The starting design was an 89-residue minibinder, mostly helical, that paired its single strand with a strand of its target, a GxxExxY protein from unclassified Bacteroidota. All structures and outcomes here were predicted, and none came from measurement.

Target: MQALYKVVFNRAGLRTTKMKPLVRRNDLVFHELSYQLVGYAYEMFDELGPGYSEKTYQTYALLLRKNNHKYEKQVYYPVRFKNEIISRGFLDFQVEEKVIVELKKNELFSKTHIEQVLNYLVRTKLKLAILFNFTKHGVRFKRIVNINQTVSP

Starting binder: MLDKLLKLLEPGGDDEYVITEEVMDFVQENGEALTEMFFNGPEEVQKFLSSIWVLLNYAMSIDELDEEEMEEAAEEAAEVFDLADKLKS

Binder Y17 and I19 made backbone hydrogen bonds with target F9 and V7. The binder's second and third helices covered a hydrophobic surface formed by target L118, V122, I144, V145 and I147. Acidic residues in and just before its fourth helix met target K111, R140 and K142.

The first design, E16->Q/I19->V/E21->P, left predicted affinity about the same and was not kept. On the binder's strand, Q16 still lay against target V8, and the smaller V19 preserved the backbone bond to V7 and the contact with F9. P21, in the second helix, touched target L4 and K6 as well as Y5, with no evident benefit.

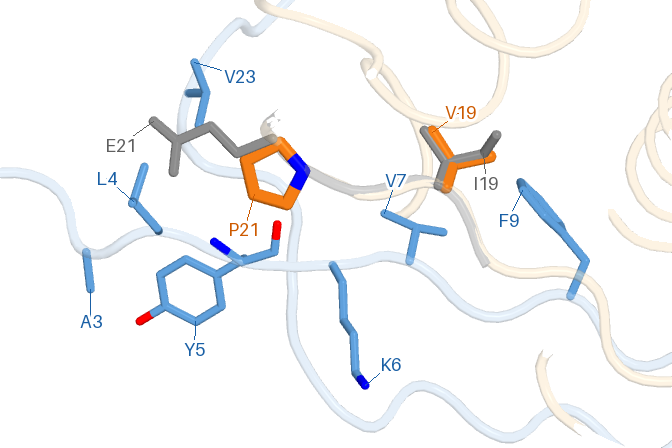
E21->P and I19->V near target Y5, V7 and F9, with old side chains gray, new ones orange and target residues blue. In every panel, a dashed line is a polar contact in that particular model; only those that persist from model to model count as bonds in the text.

With E21->Q/Q28->P/L56->Q, computed binding went down from the start. Binder Q21 gained a backbone bond to target Y5 and Q56 stayed against I147, but position 28 lost its hydrogen bond to target R24. Proline cannot donate that bond and may also have strained the second helix.

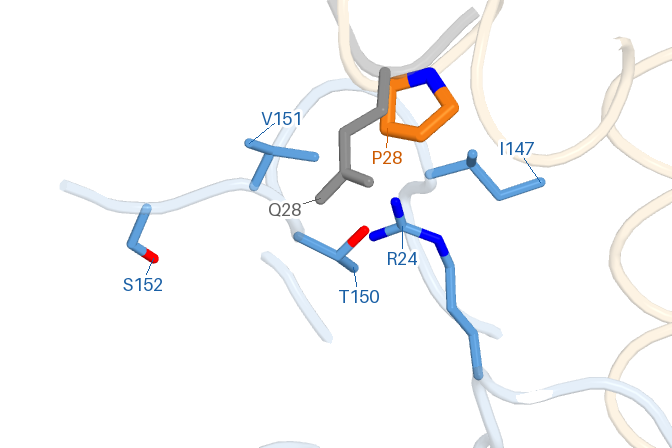
Q28->P beside target R24, I147 and V151.

F38->T/A77->F/E79->Q was predicted to weaken binding greatly, and the binder could not be placed reliably. The original residues had met target N119, F9 and K111, respectively. Crowding at F9 and loss of the K111 salt bridge were both plausible causes.

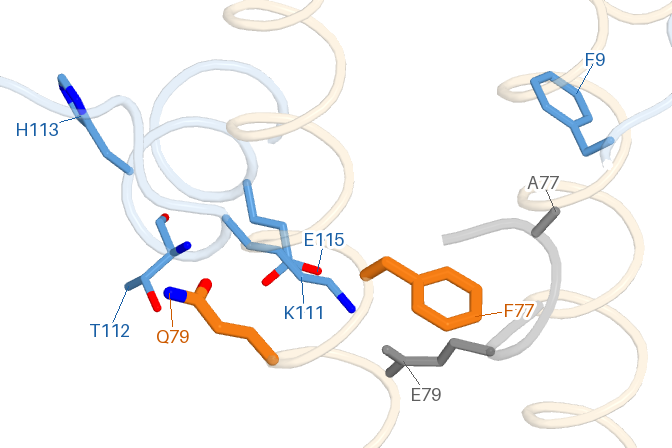
A77->F and E79->Q laid onto the earlier pose, near target F9 and K111.

Predicted affinity increased with F38->A/A59->V/A74->Y, which became the best design so far. In the fourth helix, Y74 lay across target F9, N10 and R11, a surface alanine had hardly reached. Binder position 59 moved from target V7 to F9, while position 38 gave up N119. Fuller burial of F9 may have helped, though no substitution was tested alone.

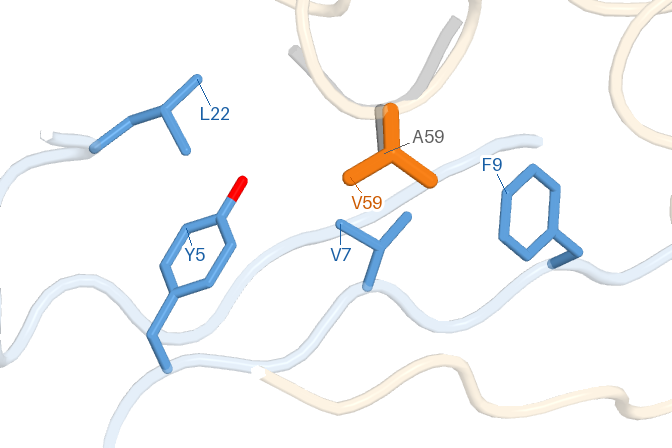
A59->V beside target V7 and F9.

On that new background, D15->L/W53->Q/A77->V decreased predicted affinity. Binder W53, in the third helix, had covered target L118 and V122. Glutamine formed hydrogen bonds with I147 and N148 but let go of V122, suggesting that polar bonds did not replace the large ring. Contacts at binder positions 15 and 77 were unchanged.

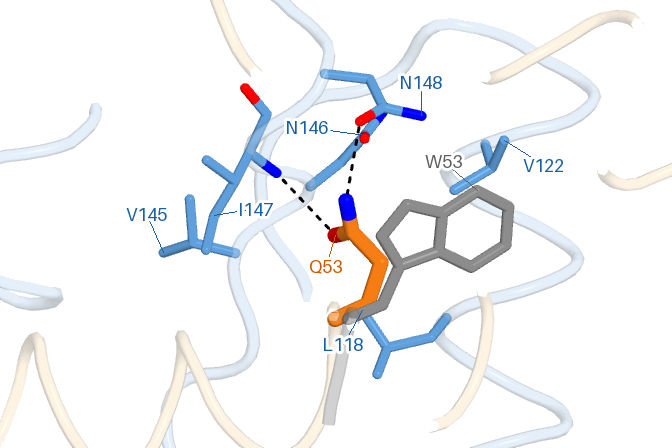
W53->Q among target L118, V122, I147 and N148.

F39->E/A77->V lowered computed binding. Binder F39 had rested on target N119, V122 and R123, whereas glutamate only grazed R123 despite its complementary charge. Binder V77 still met target F9, although its extra bulk could also have carried a cost.

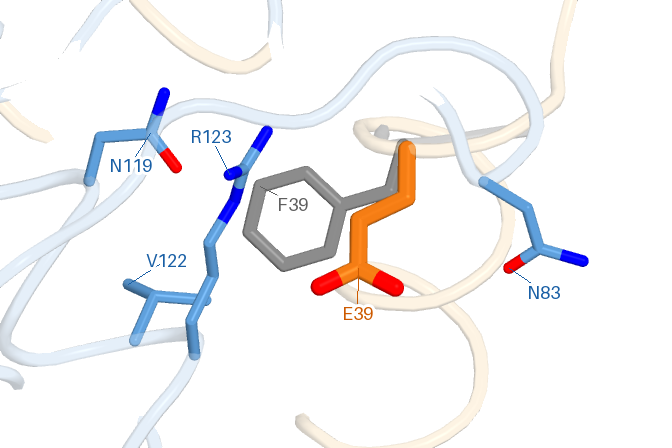
F39->E near target N119, V122 and R123.

For M60->D/E79->K, predicted affinity decreased sharply, and no dependable model of the complex emerged. Binder M60 had nestled among target R24, V145 and I147, so aspartate would have put a charge in a partly hydrophobic site. Lysine at binder position 79 would have faced its own charge in target K111.

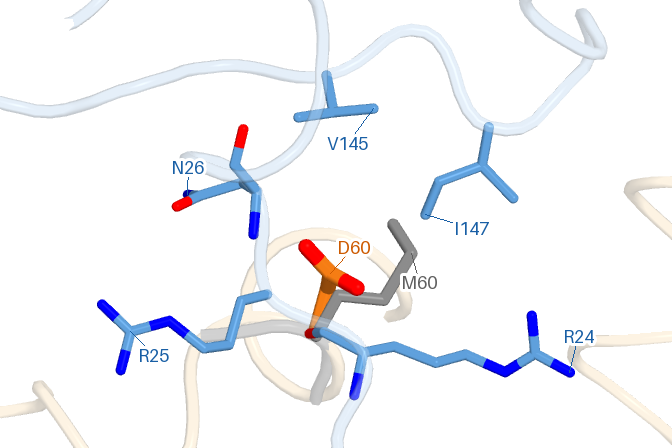
M60->D among target R24, V145 and I147.

I62->K/Y74->Q sent computed binding far down. The binder's loop residue 62 left hydrophobic V7 and L14 of the target for R24 and D27, while Q74 only brushed F9. Uncovering two neighboring parts of the target at once probably contributed.

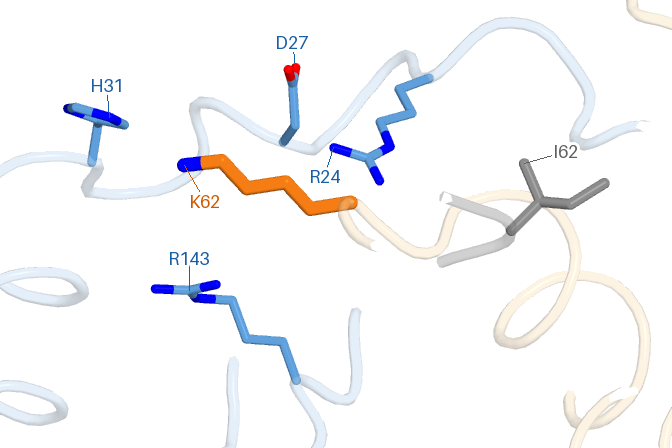
I62->K near target R24 and D27, with the old binder laid onto the new pose.

E22->D/L55->A/L56->K was predicted to weaken binding severely, leaving the binder's placement uncertain. E22 had made no lasting contact, but third-helix L55 and L56 had touched target F9 and I147. Shortening one leucine and replacing the other with a charge seemed the likelier causes.

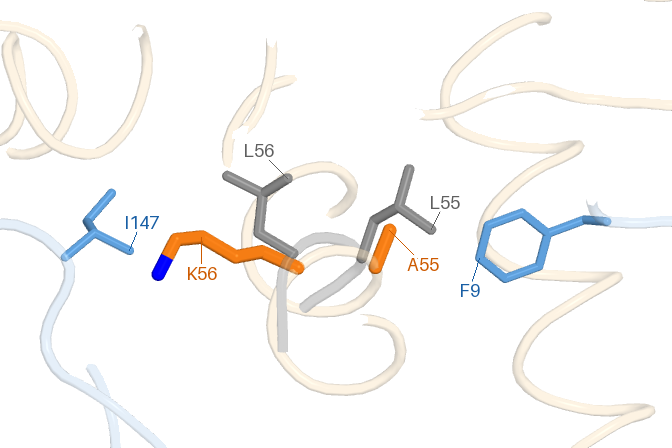
L55->A and L56->K beside target F9 and I147.

Y17->L/M24->W/N57->T brought a large decrease in predicted affinity. Binder L17 kept the backbone bond to target F9 but lost the side-chain contact, and W24 exchanged target R24 for Y5. In the third helix, T57 lost asparagine's hydrogen bonds to target N26 and the V145 backbone, perhaps for lack of reach.

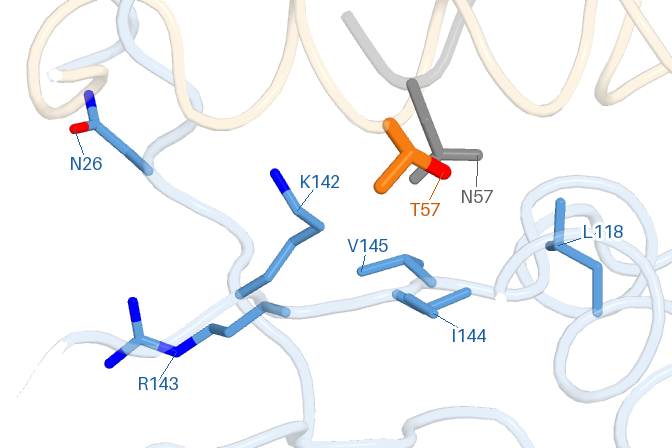
N57->T near target N26, I144 and V145.

Computed binding held roughly steady with E64->R/Y74->R, and neither substitution was carried forward. Binder R64 turned a repulsion from target D27 into a salt bridge, but sat near positive R25 and R143. Binder R74 traded target F9, N10 and R11 for G13. Either the tyrosine was replaceable or the two substitutions offset each other.

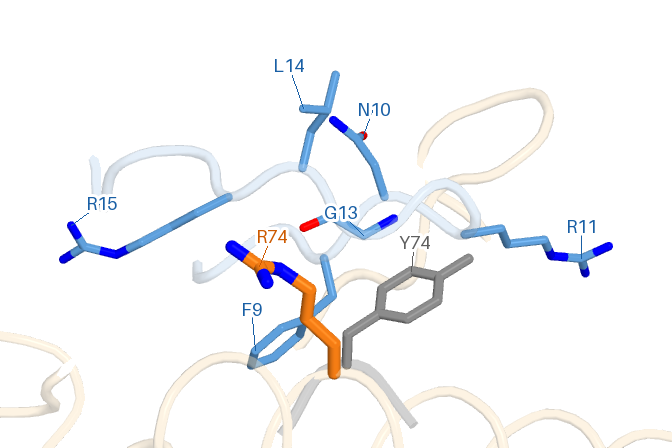
Y74->R near target F9, N10, R11 and G13.

After F39->L/L56->A, predicted affinity decreased. Binder L39 held target R123 but no longer reached N119 or V122, and A56 scarcely met I147. Both side chains remained hydrophobic, which pointed to their smaller size as the problem.

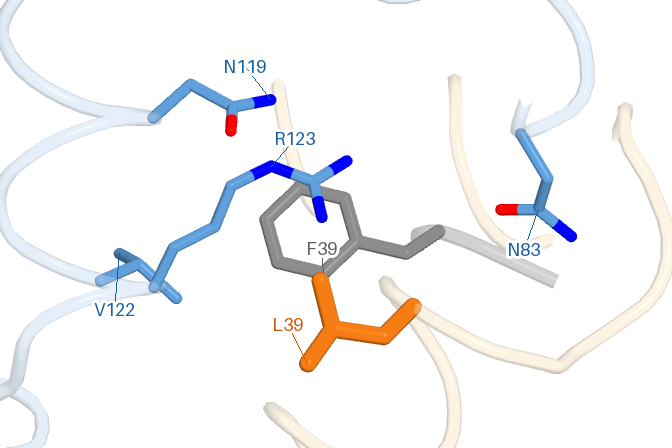
F39->L beside target N119, V122 and R123.

I19->E/S50->N/Y74->E was predicted to weaken binding. Binder E19 gained a salt bridge with target K6, but the strand lost its backbone bonds to V7 and F9. The hydrogen bond from binder position 50 switched from target E115 to N119, and E74 left F9 for G13. The new charge pair apparently did not make up for the disturbed strand and lost packing.

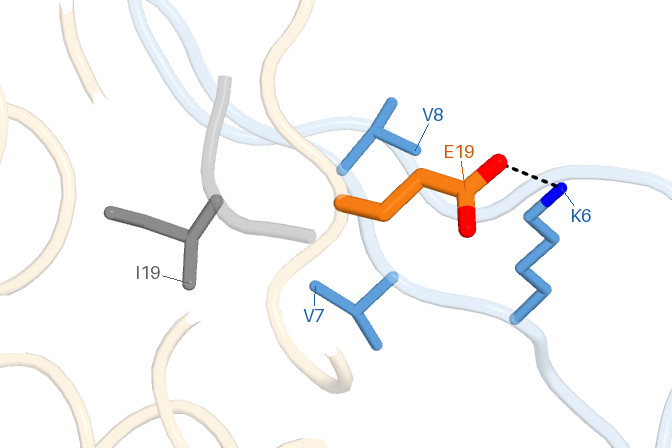
I19->E near target K6, V7 and V8, with the old binder laid onto the new pose.

S50->M/S61->A was predicted to strengthen binding, and both third-helix substitutions joined the best design so far. Binder M50 replaced serine's hydrogen bond to target E115 with packing along E115, L118 and N119. Position 61 remained barely in reach of target N26, so methionine's long nonpolar chain was the likelier, though unproven, contributor.

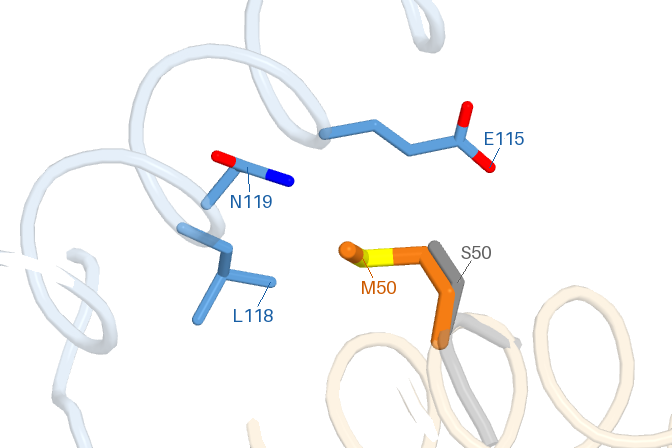
S50->M against target E115, L118 and N119.

Built on that design, I19->Y/E43->D/N57->W drove computed binding steeply down. The binder shifted, and its strand lost the backbone bonds to target V7 and F9. Binder W57 bonded to the backbone of target R143 in place of V145, while D43 stayed peripheral. The two large rings may not have fitted the original arrangement.

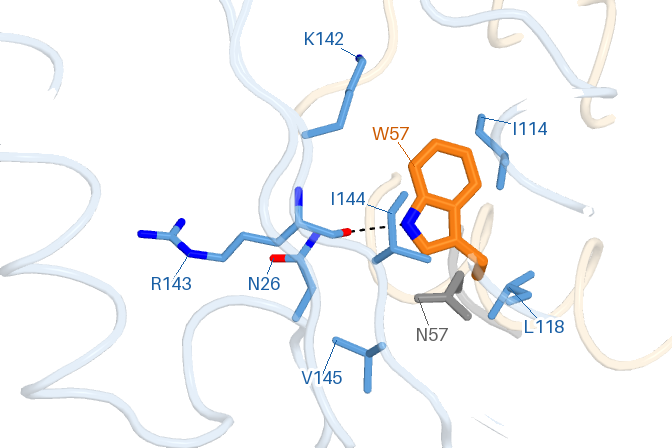
N57->W among target I114, K142, R143, I144 and V145.

Predicted affinity decreased greatly with W53->S/A61->S/E72->Y. Serine at binder position 53 hardly reached target L118 and lost V122, while S61 and Y72 made only glancing contacts. As with glutamine earlier, removing tryptophan from this hydrophobic patch was the most plausible explanation.

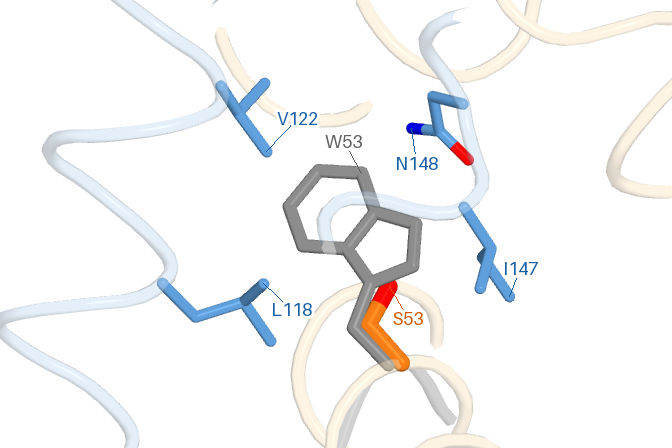
W53->S near target L118 and V122.

With V27->T/E69->L/A77->L, computed binding went down. Binder T27 stayed at the fringe of target I147, and L69 could not keep the salt bridge with K142. Binder L77 still touched target F9, but I19 and V59 no longer did, as though the leucine had crowded them out.

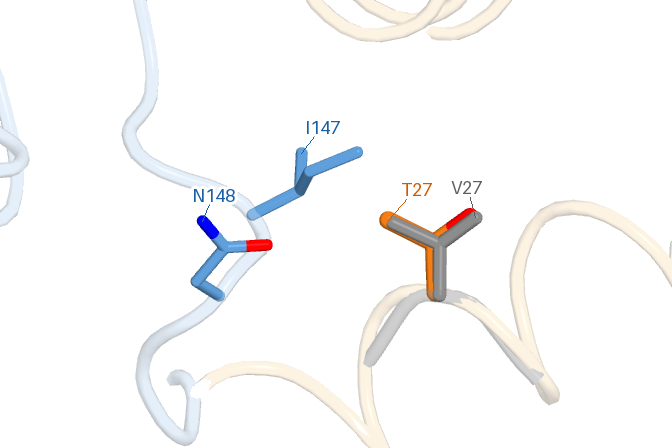
V27->T beside target I147 and N148.

A38->Y/F39->M/M70->V increased predicted affinity and was kept. In the second helix, Y38 lay on target N119 and V122 and hydrogen-bonded to N119, seemingly taking over as M39 withdrew to a faint contact with R123. In the fourth helix, V70 settled against target G13 and L14, where methionine had made little contact. Either site could have supplied the gain.

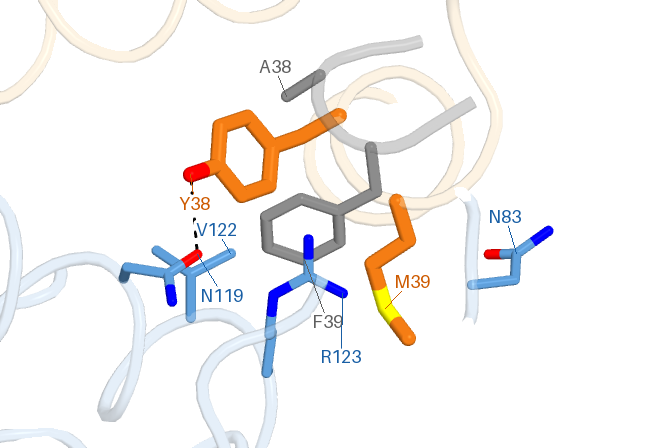
A38->Y and F39->M near target N119, V122 and R123.

That design was the best overall, with predicted binding far stronger than at the start, from which it differed by F38->Y/F39->M/S50->M/A59->V/S61->A/M70->V/A74->Y.

Final binder: MLDKLLKLLEPGGDDEYVITEEVMDFVQENGEALTEMYMNGPEEVQKFLMSIWVLLNYVMAIDELDEEEVEEAYEEAAEVFDLADKLKS

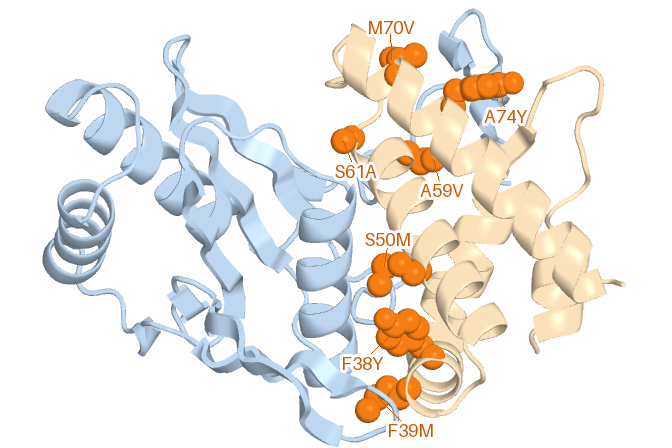
The final complex, with the target pale blue, the binder pale orange and side chains that differ from the start as orange spheres.

Because substitutions always came in groups, the preferences at single positions remained inferences. The predictions favored a binder strand paired with target V7 and F9 through positions 17 and 19, with isoleucine or valine at 19. Around target V7, F9 and L14 they favored hydrophobic binder residues such as L55, V59, I62 and V70, with a small alanine at 77. Binder Y74 suited this area, although arginine was tolerated alongside R64.

On the target helix bearing L118, N119 and V122, the predictions favored binder W53, M50 and an aromatic ring at 38 or 39. Near target R24, V145 and I147, they favored hydrogen-bonding amides at binder 28 and 57 and sizable nonpolar side chains at 56 and 60. Acidic residues at binder 69 and 79 complemented target K142 and K111. They disfavored designs that shrank or charged the hydrophobic anchors without replacing their contacts, enlarged position 77, put proline at 28, or placed bulky rings at 19 and 57.